Biochemist: The target is the UPF0102 protein H9690_06360 from Bacillota: MNNKTKGDSGERIAENYLKSKGYRIVDRNFRTREGEIDIIAANDGYLVFVEVKERFSDKYGYAAEAVGLRKQNKISQVASQYIKKYRYFDVNVRFDVIEVYFDEKRIEHIENAFDSFLRY

The starting binder is a nanobody: EVQLVESGGGLVQPGGSLRLSCAASGFPISNYYMAWFRQAPGKEREFVAESKTVRRTGYGASVVGRFTMSRDDSKNTVYLQMNSLRAEDTAVYYCAAVPSTSRTREYTYWGQGTLVTVSS

Predicted starting complex, target first:
């Protein structure tokens, strides 16, 4: 019943990558009724909300799926709730995607992968 | 006449650092995915890193956390910063390019390579 356990290795890989690039991990697996943010980090004056996507392979092409608009909206809503809860009102925010490809043993980091859909 | 010219290779002690450069001519790298590969004696060519855009970079598992790829489209050059080098990083390092419109990882252009030797 713990779905987070099935994805923990990909999130752990992404977290270690971020730390190696100088990010400070602020929070993990922040959940609200609207959804969840996998990793929240700080870097270079940004509060960075990170979605981790676990993938098998992309050996047949570069046409990787982007985070869909519905998911982007959910992530934005949860990020707004985080900002309000912890009073990050004057902080630049950024939304990143990290893709972990287990079969190919590689990682891809997409900085500023989508714009905020912050409502309210 | 298309060329990729790697530079910056050399002899370094374990734990040391090197920065490789790859200068491209004959095409604008802004229209290309740029990559680093390496090949050690008696081994198959190994993916090291790829830059699809200045904000989208991927790494092979063997180098994650130690290597950083970057690109400067205005100088038509890509870089590979290699930190915490180990003996197993000894190889000829190749720069490669594939059009950003490609559906496959069949790199169109390859450099001649630069030798990196990690030895005490």
């Amino acid at each position: 019943m713990n779905n987070k356990t099935k994805g923990d290795s990909g999130e752990r890989i992404a977290e270690n990558y971020l730390k190696s690039k100088g990010y400070r991990i602020v929070d993990r697996n922040f959940r609200t009724r609207e959804g969840e943010i996998d990793i929240i980090a700080a870097n270079d004056g940004y509060l960075v909300f990170v979605e981790v996507k676990e993938r098998f392979s992309d050996k047949y092409g570069y046409a990787a799926e982007a985070v869909g608009l519905r998911k982007q909206n959910k992530i934005s809503q949860v990020a707004s709730q985080y900002i309000k809860k912890y009073r990050y009102f004057d902080v630049n925010v950024r939304f990143d995607v990290i893709e972990v490809y287990f079969d190919e043993k590689r990682i891809e980091h997409i900085e500023n992968a989508f714009d905020s859909f912050l409502r309210y | 006449e298309v060329q990729l010219v790697e530079s910056g290779g050399g002899l370094v002690q374990p734990g040391g650092s090197l920065r490789l450069s790859c200068a491209a001519s004959g095409f604008p790298i802004s229209n290309y995915y740029m990559a680093w590969f390496r090949q050690a004696p008696g081994k198959e060519r190994e993916f090291v890193a790829e830059s699809k855009t200045v904000r989208r970079t991927g790494y092979g598992a063997s180098v994650v956390g130690r290597f950083t790829m970057s690109r400067d489209d205005s100088k038509n050059t890509v870089y590979l910063q290699m930190n915490s080098l180990r003996a197993e990083d000894t190889a000829v390092y190749y720069c490669a390019a594939v059009p950003s419109t490609s559906r496959t990882r069949e790199y169109t252009y390859w450099g001649q390579g630069t030798l990196v030797t990690v030895s005490s």

With residues numbered sequentially along each chain, not by an antibody scheme, where does it sit?

Structural biologist: Every structure and outcome here reflects a model's prediction rather than a lab measurement. The binder's CDR2 and adjoining framework run along the target's K105–I110 strand, with backbone hydrogen bonds from binder R55, T57, Y59 and A61 to target E111, H109, I107 and K105, respectively. Binder K52 and R56 form salt bridges with target E108. To one side lie the target's helical Y17 and K21, while CDR3 reaches its loop around Y62.

Biochemist: Is predicted binding gained or reduced with G58->A in CDR2?

Structural biologist: Gained. The binder's glycine only grazes target I107 and E108, whereas alanine rests against target R106 and E108. Its methyl group probably fills a small gap and may steady the backbone. This becomes the template, the design that subsequent mutations build on and are compared with.

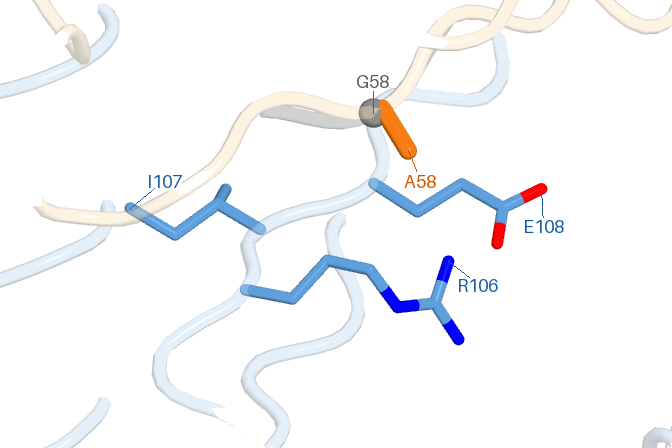
G58->A beside target R106, I107 and E108, with the old side chain gray, the new one orange and target residues blue. Each close-up shows one of several predicted models, with close polar atoms joined by dashes; the discussion ignores those that don't recur across predictions.

Biochemist: Do Y59->R in CDR2 and R103->K in CDR3 together weaken predicted binding?

Structural biologist: Yes, severely. In the template, binder Y59 lies against target Y17 and K21 besides pairing with I107, and binder R103 makes a backbone hydrogen bond with target Y62. The variant has no reliable docked arrangement, and this pair alone cannot tell us which mutation is responsible.

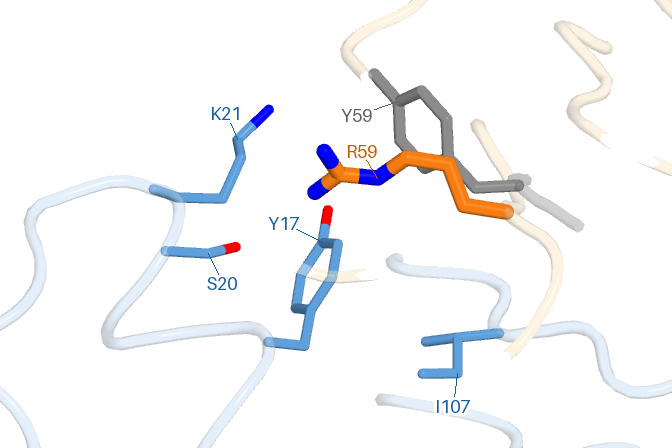
Y59->R with target Y17, S20, K21 and I107.

Biochemist: Estimate whether Y59->R alone improves, impairs or maintains binding.

Structural biologist: It likely impairs it badly, again leaving no convincing complex, so this mutation suffices. Arginine would bring a positive charge near target K21, which suggests repulsion.

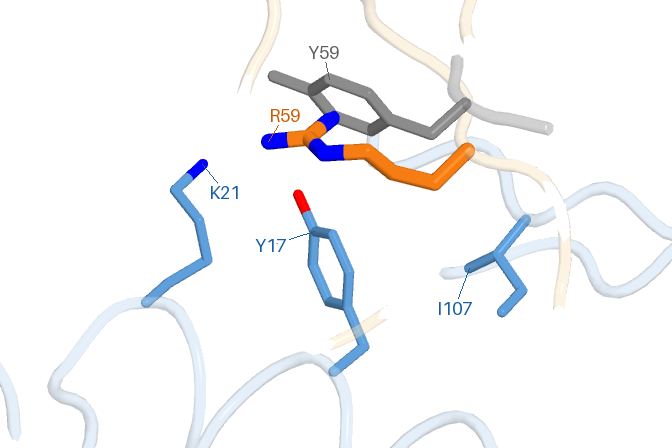
Y59->R with target Y17, K21 and I107.

Biochemist: Suppose R105->N were introduced into CDR3. What would happen to binding?

Structural biologist: It would be expected to weaken greatly. The binder's R105 forms salt bridges with target D58 and E104 and leans on Y62, despite being near the target's positive R106. Short, neutral asparagine cannot make those salt bridges, which may be why the model no longer places the binder with confidence.

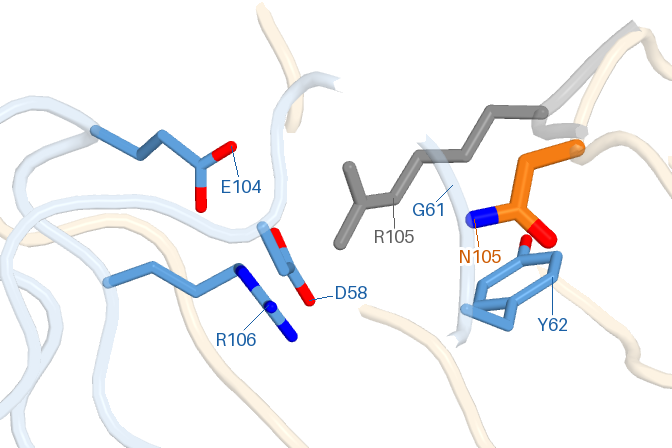
R105->N laid onto the template's pose, with target D58, G61, Y62, E104 and R106.

Biochemist: Which direction does predicted binding move with R103->S?

Structural biologist: Sharply downward, with no dependable pose. Binder R103 bonds to target Y62 through its backbone, which serine also has, so the contacts don't explain this. Arginine may help shape CDR3.

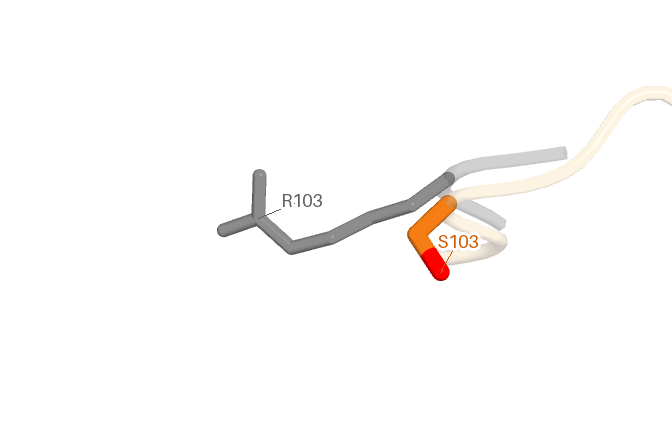
R103->S, with no target residue near enough to draw.

Biochemist: Is predicted binding gained or reduced with R55->L plus A58->P in CDR2?

Structural biologist: Greatly reduced, and the docking becomes uncertain. In the template, binder R55 lies against target E111 and N112, and binder A58 against target R106 and E108. Leucine removes a positive charge beside a glutamate, while proline could distort the paired backbone. Either might be responsible.

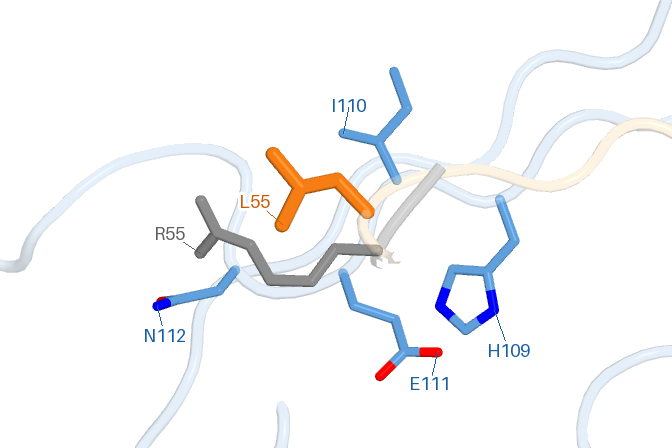
R55->L laid onto the template's pose, with target H109, I110, E111 and N112.

Biochemist: Does R103->W with R105->L weaken predicted binding?

Structural biologist: Yes, drastically, and no trustworthy pose remains. Both CDR3 arginines give way to hydrophobic residues, and leucine cannot replace the salt bridges to target D58 and E104. The lost charges may matter, but the two mutations' effects can't be separated.

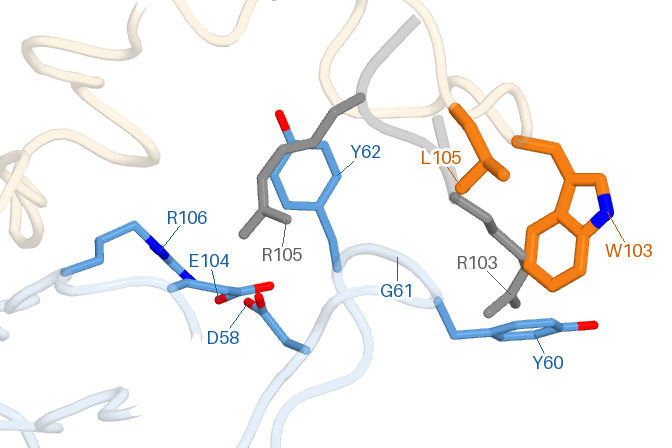
R103->W and R105->L laid onto the template's pose, with target D58, Y60, G61, Y62, E104 and R106.

Biochemist: What is your estimate for Y33->F in CDR1 combined with R55->P?

Structural biologist: Binding is likely much impaired, as the model finds no secure placement. Binder Y33, which sits against target Y62, loses only a hydroxyl. Proline at binder 55 removes both the charge and the backbone NH where the chain pairs with target E111. That makes it the likelier cause, though this variant doesn't isolate it.

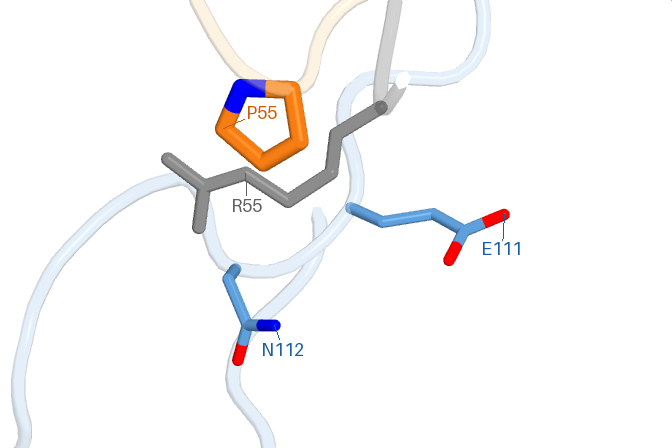
R55->P with target E111 and N112.

Biochemist: Suppose CDR3 carried S102->W. What would happen?

Structural biologist: Predicted binding would fall steeply. The binder's serine just brushes target Y62, and tryptophan makes no consistent target contact. So little is lost directly that the contacts leave the drop unexplained, although the bulk might disturb the loop.

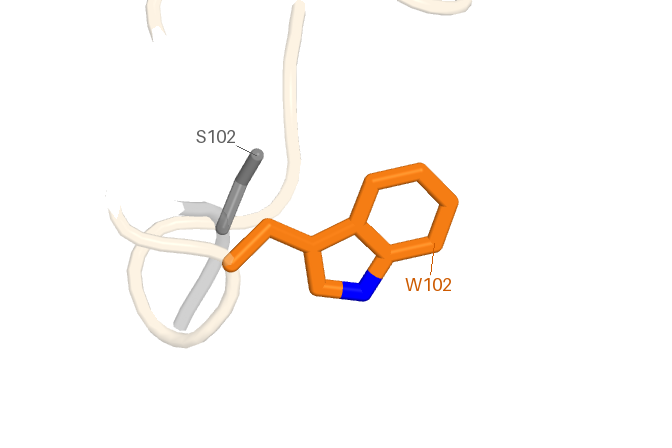
S102->W, with no target residue within drawing range.

Biochemist: Which way does predicted binding move with R103->S and R105->N together?

Structural biologist: Far downward, as with each separately. The modelled complex is unreliable, and neither small polar residue can restore the binder's salt bridges to target D58 and E104.

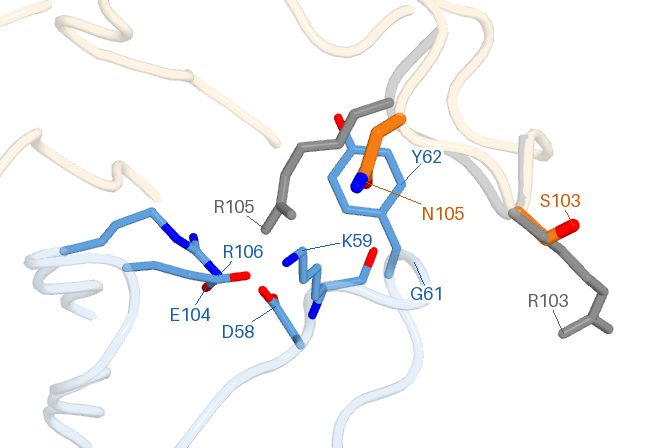
R103->S and R105->N laid onto the template's pose, with target D58, K59, G61, Y62, E104 and R106.

Biochemist: Is predicted binding gained or reduced with T57->S in CDR2?

Structural biologist: Reduced, though less drastically. Serine keeps the backbone hydrogen bond to target H109, so that contact doesn't account for it. Perhaps the smaller side chain holds the binder's strand less firmly.

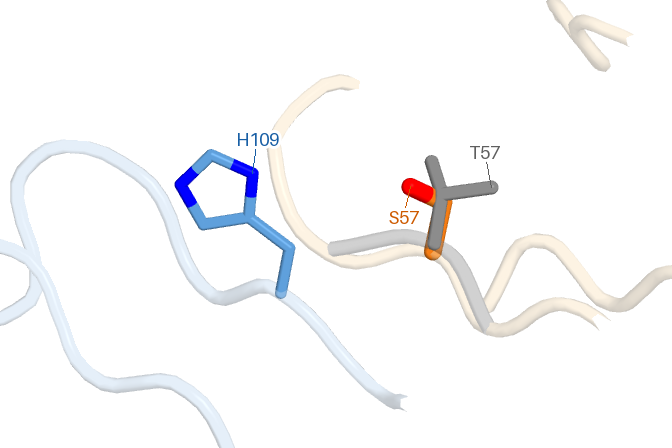
T57->S next to target H109.

Biochemist: Does R55->D weaken predicted binding?

Structural biologist: Yes, greatly. Aspartate keeps the backbone bond and packing with target E111, but loses the contact with N112 and sets a negative charge beside that glutamate. Repulsion probably replaces a favorable charge pairing.

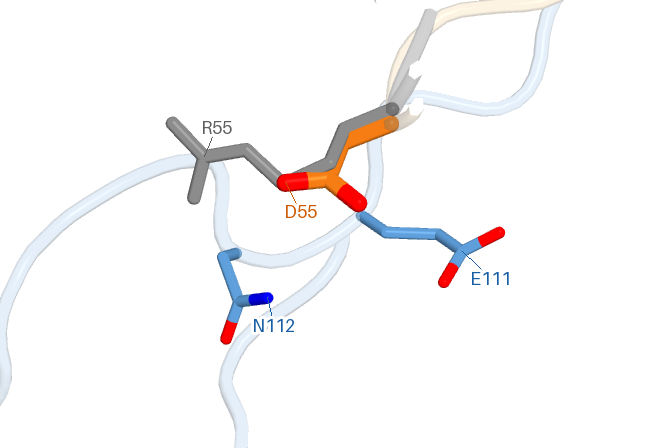
R55->D with target E111 and N112.

Biochemist: Estimate whether T57->N with Y59->W improves, impairs or maintains binding.

Structural biologist: It likely improves it. The backbone bonds to target H109 and I107 persist, and tryptophan lies against target Y17 but no longer against K21. Elsewhere, binder R105 gains packing on target R106, while binder E50, R55 and F67 lose their contact with target Y62, packing on E111 and a hydrogen bond to K21, respectively. That mixed exchange offers no clear explanation, and neither mutation can take sole credit. Both enter the template.

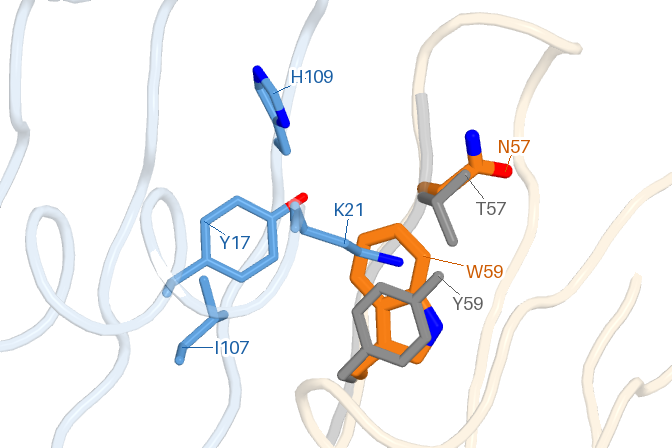
Y59->W and T57->N with target Y17, K21, I107 and H109.

Biochemist: Suppose Y33->F were introduced by itself. What would happen to binding?

Structural biologist: Probably little change. Binder Y33 now only skims target Y62, and phenylalanine has no lasting contact. Binder R105 also loses its salt bridge to target E104, apparently at little cost. The hydroxyl seems dispensable, but the template keeps its tyrosine.

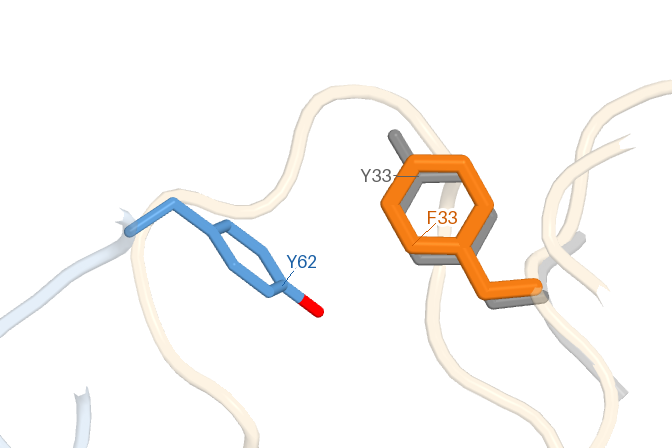
Y33->F near target Y62.

Biochemist: Which direction does predicted binding move with W59->D?

Structural biologist: Upward. Aspartate gives up tryptophan's contact with target Y17 but forms a salt bridge with K21, keeping the backbone bond to I107. Binder E50 also gains a salt bridge to target R106, while binder R55 and T104 settle against target E111 and Y60, respectively. Given arginine's result here, complementing K21 appears to matter more than having an aromatic ring. D59 joins the template.

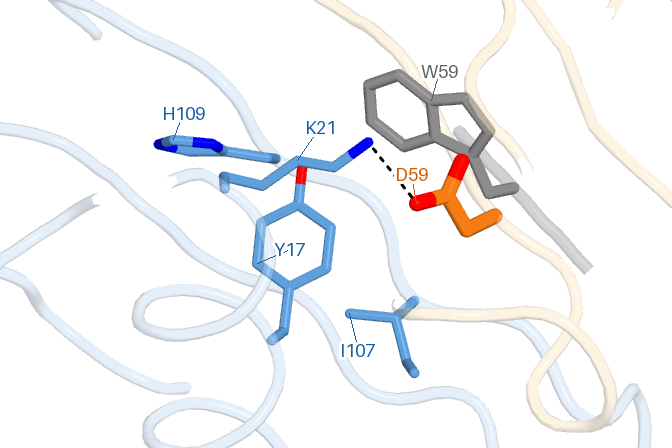
W59->D with target Y17, K21, I107 and H109.

Biochemist: Is predicted binding gained or reduced with E50->D in CDR2?

Structural biologist: Much reduced, with no credible docking. Binder E50 forms a salt bridge with target R106 while lying near the like-charged E108. Aspartate keeps the charge but is one methylene shorter, so it may not reach the arginine.

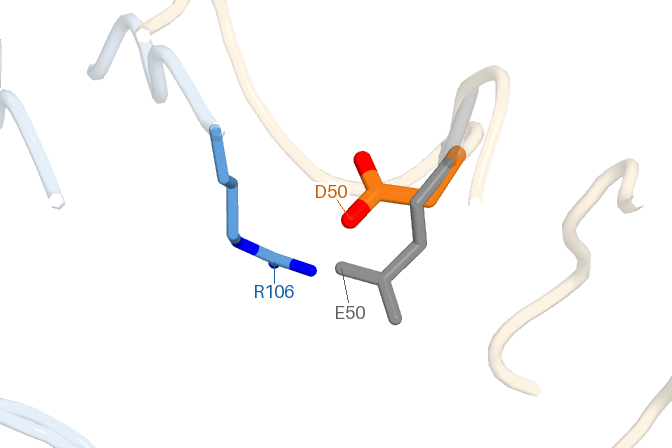
E50->D laid onto the template's pose, with target R106.

Biochemist: Does R103->F weaken predicted binding?

Structural biologist: Yes, heavily, and the pose becomes doubtful. In this template, binder R103 makes only glancing contact with target Y60 through A63, too little to explain the loss. As with serine, an indirect effect on CDR3 is plausible.

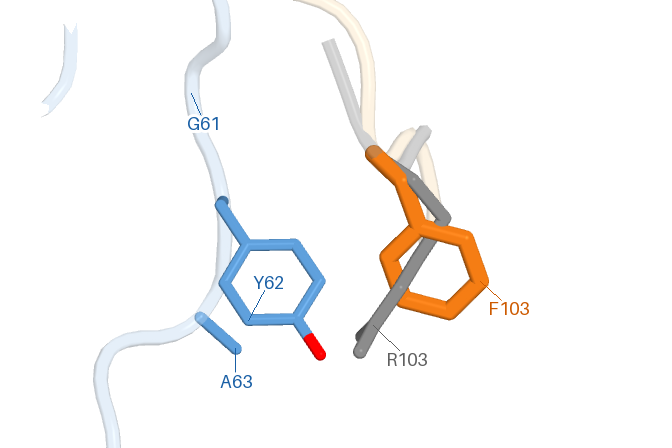
R103->F laid onto the template's pose, with target G61, Y62 and A63.

Biochemist: Estimate whether the reversion A58->G improves, impairs or maintains binding.

Structural biologist: It likely impairs it greatly. Alanine's packing against target R106 and E108 gives way to faint contact with I107 and E108. Binder R55, T104 and R105 lose packing on target E111, Y60 and G61, respectively, and new contacts with target N112, Y17 and D58 evidently don't compensate. The methyl group seems to matter in both backgrounds.

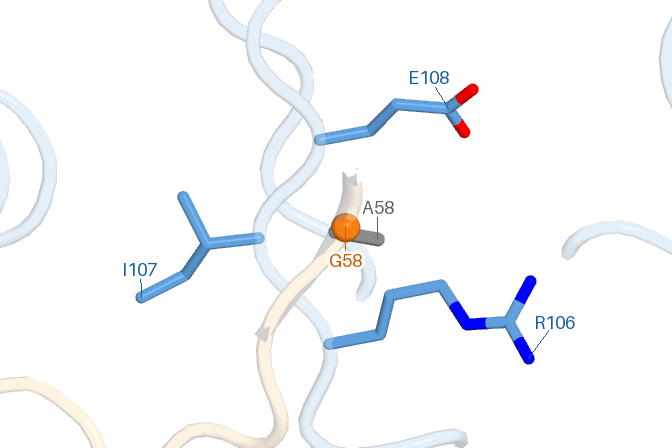
A58->G beside target R106, I107 and E108.

Biochemist: Suppose CDR2 carried V54->I. What would happen to binding?

Structural biologist: Probably little change. Either side chain scarcely reaches target E111, so the extra carbon seems to add nothing, and binder T104 loses its contact with target Y60. The template keeps valine.

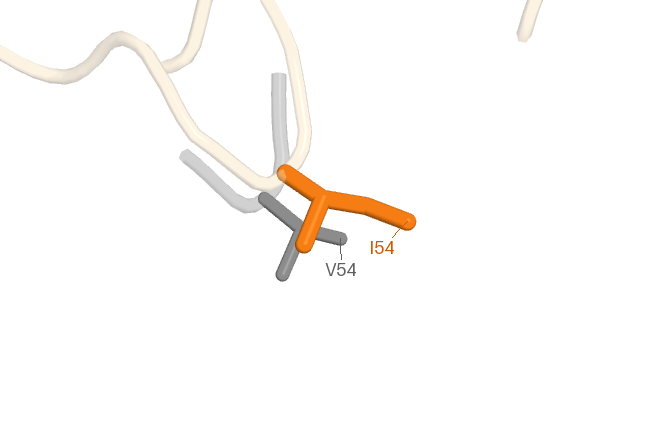
V54->I, with no target residue close enough to draw.

Biochemist: Which design comes out best overall?

Structural biologist: The template carrying T57->N, G58->A and Y59->D, which has a confidently modelled interface and is predicted to bind far better than the start: EVQLVESGGGLVQPGGSLRLSCAASGFPISNYYMAWFRQAPGKEREFVAESKTVRRNADGASVVGRFTMSRDDSKNTVYLQMNSLRAEDTAVYYCAAVPSTSRTREYTYWGQGTLVTVSS

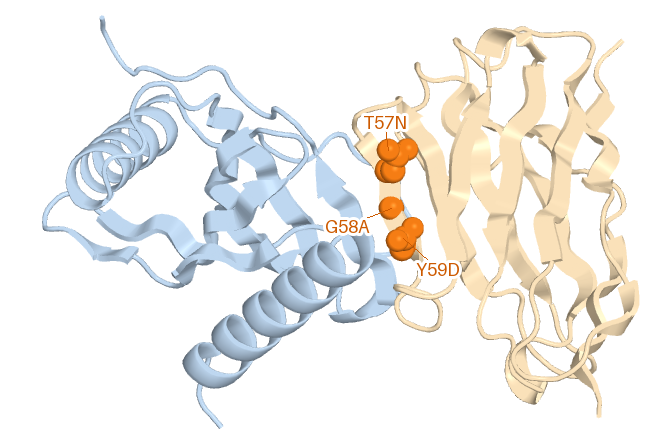
The whole final complex, with the target pale blue, the binder pale orange and side chains that differ from the start as orange spheres.

Biochemist: So what does this target want from a binder?

Structural biologist: The predictions favor a strand paired with the target's backbone at K105, I107, H109 and E111, with matching charges around it. On the binder, that means aspartate at 59 for target K21, the longer glutamate at 50 for R106, and arginine at 55 beside E111. Binder K52 and R56 also bridge to target E108, and R56 to E99, though neither was varied. Alanine at binder 58 supplies close packing, and asparagine at 57 is favored only as part of a pair. In CDR3, they favor keeping R105 near target E104, and R103, whose role remains unexplained.

They disfavor like charges at binder 55 and 59, shortened side chains at 50, 57 and 58, and tryptophan at 102. Proline in the paired strand looks risky, though it appears only alongside other mutations. Conservative changes at binder 33 and 54 are predicted to make little difference.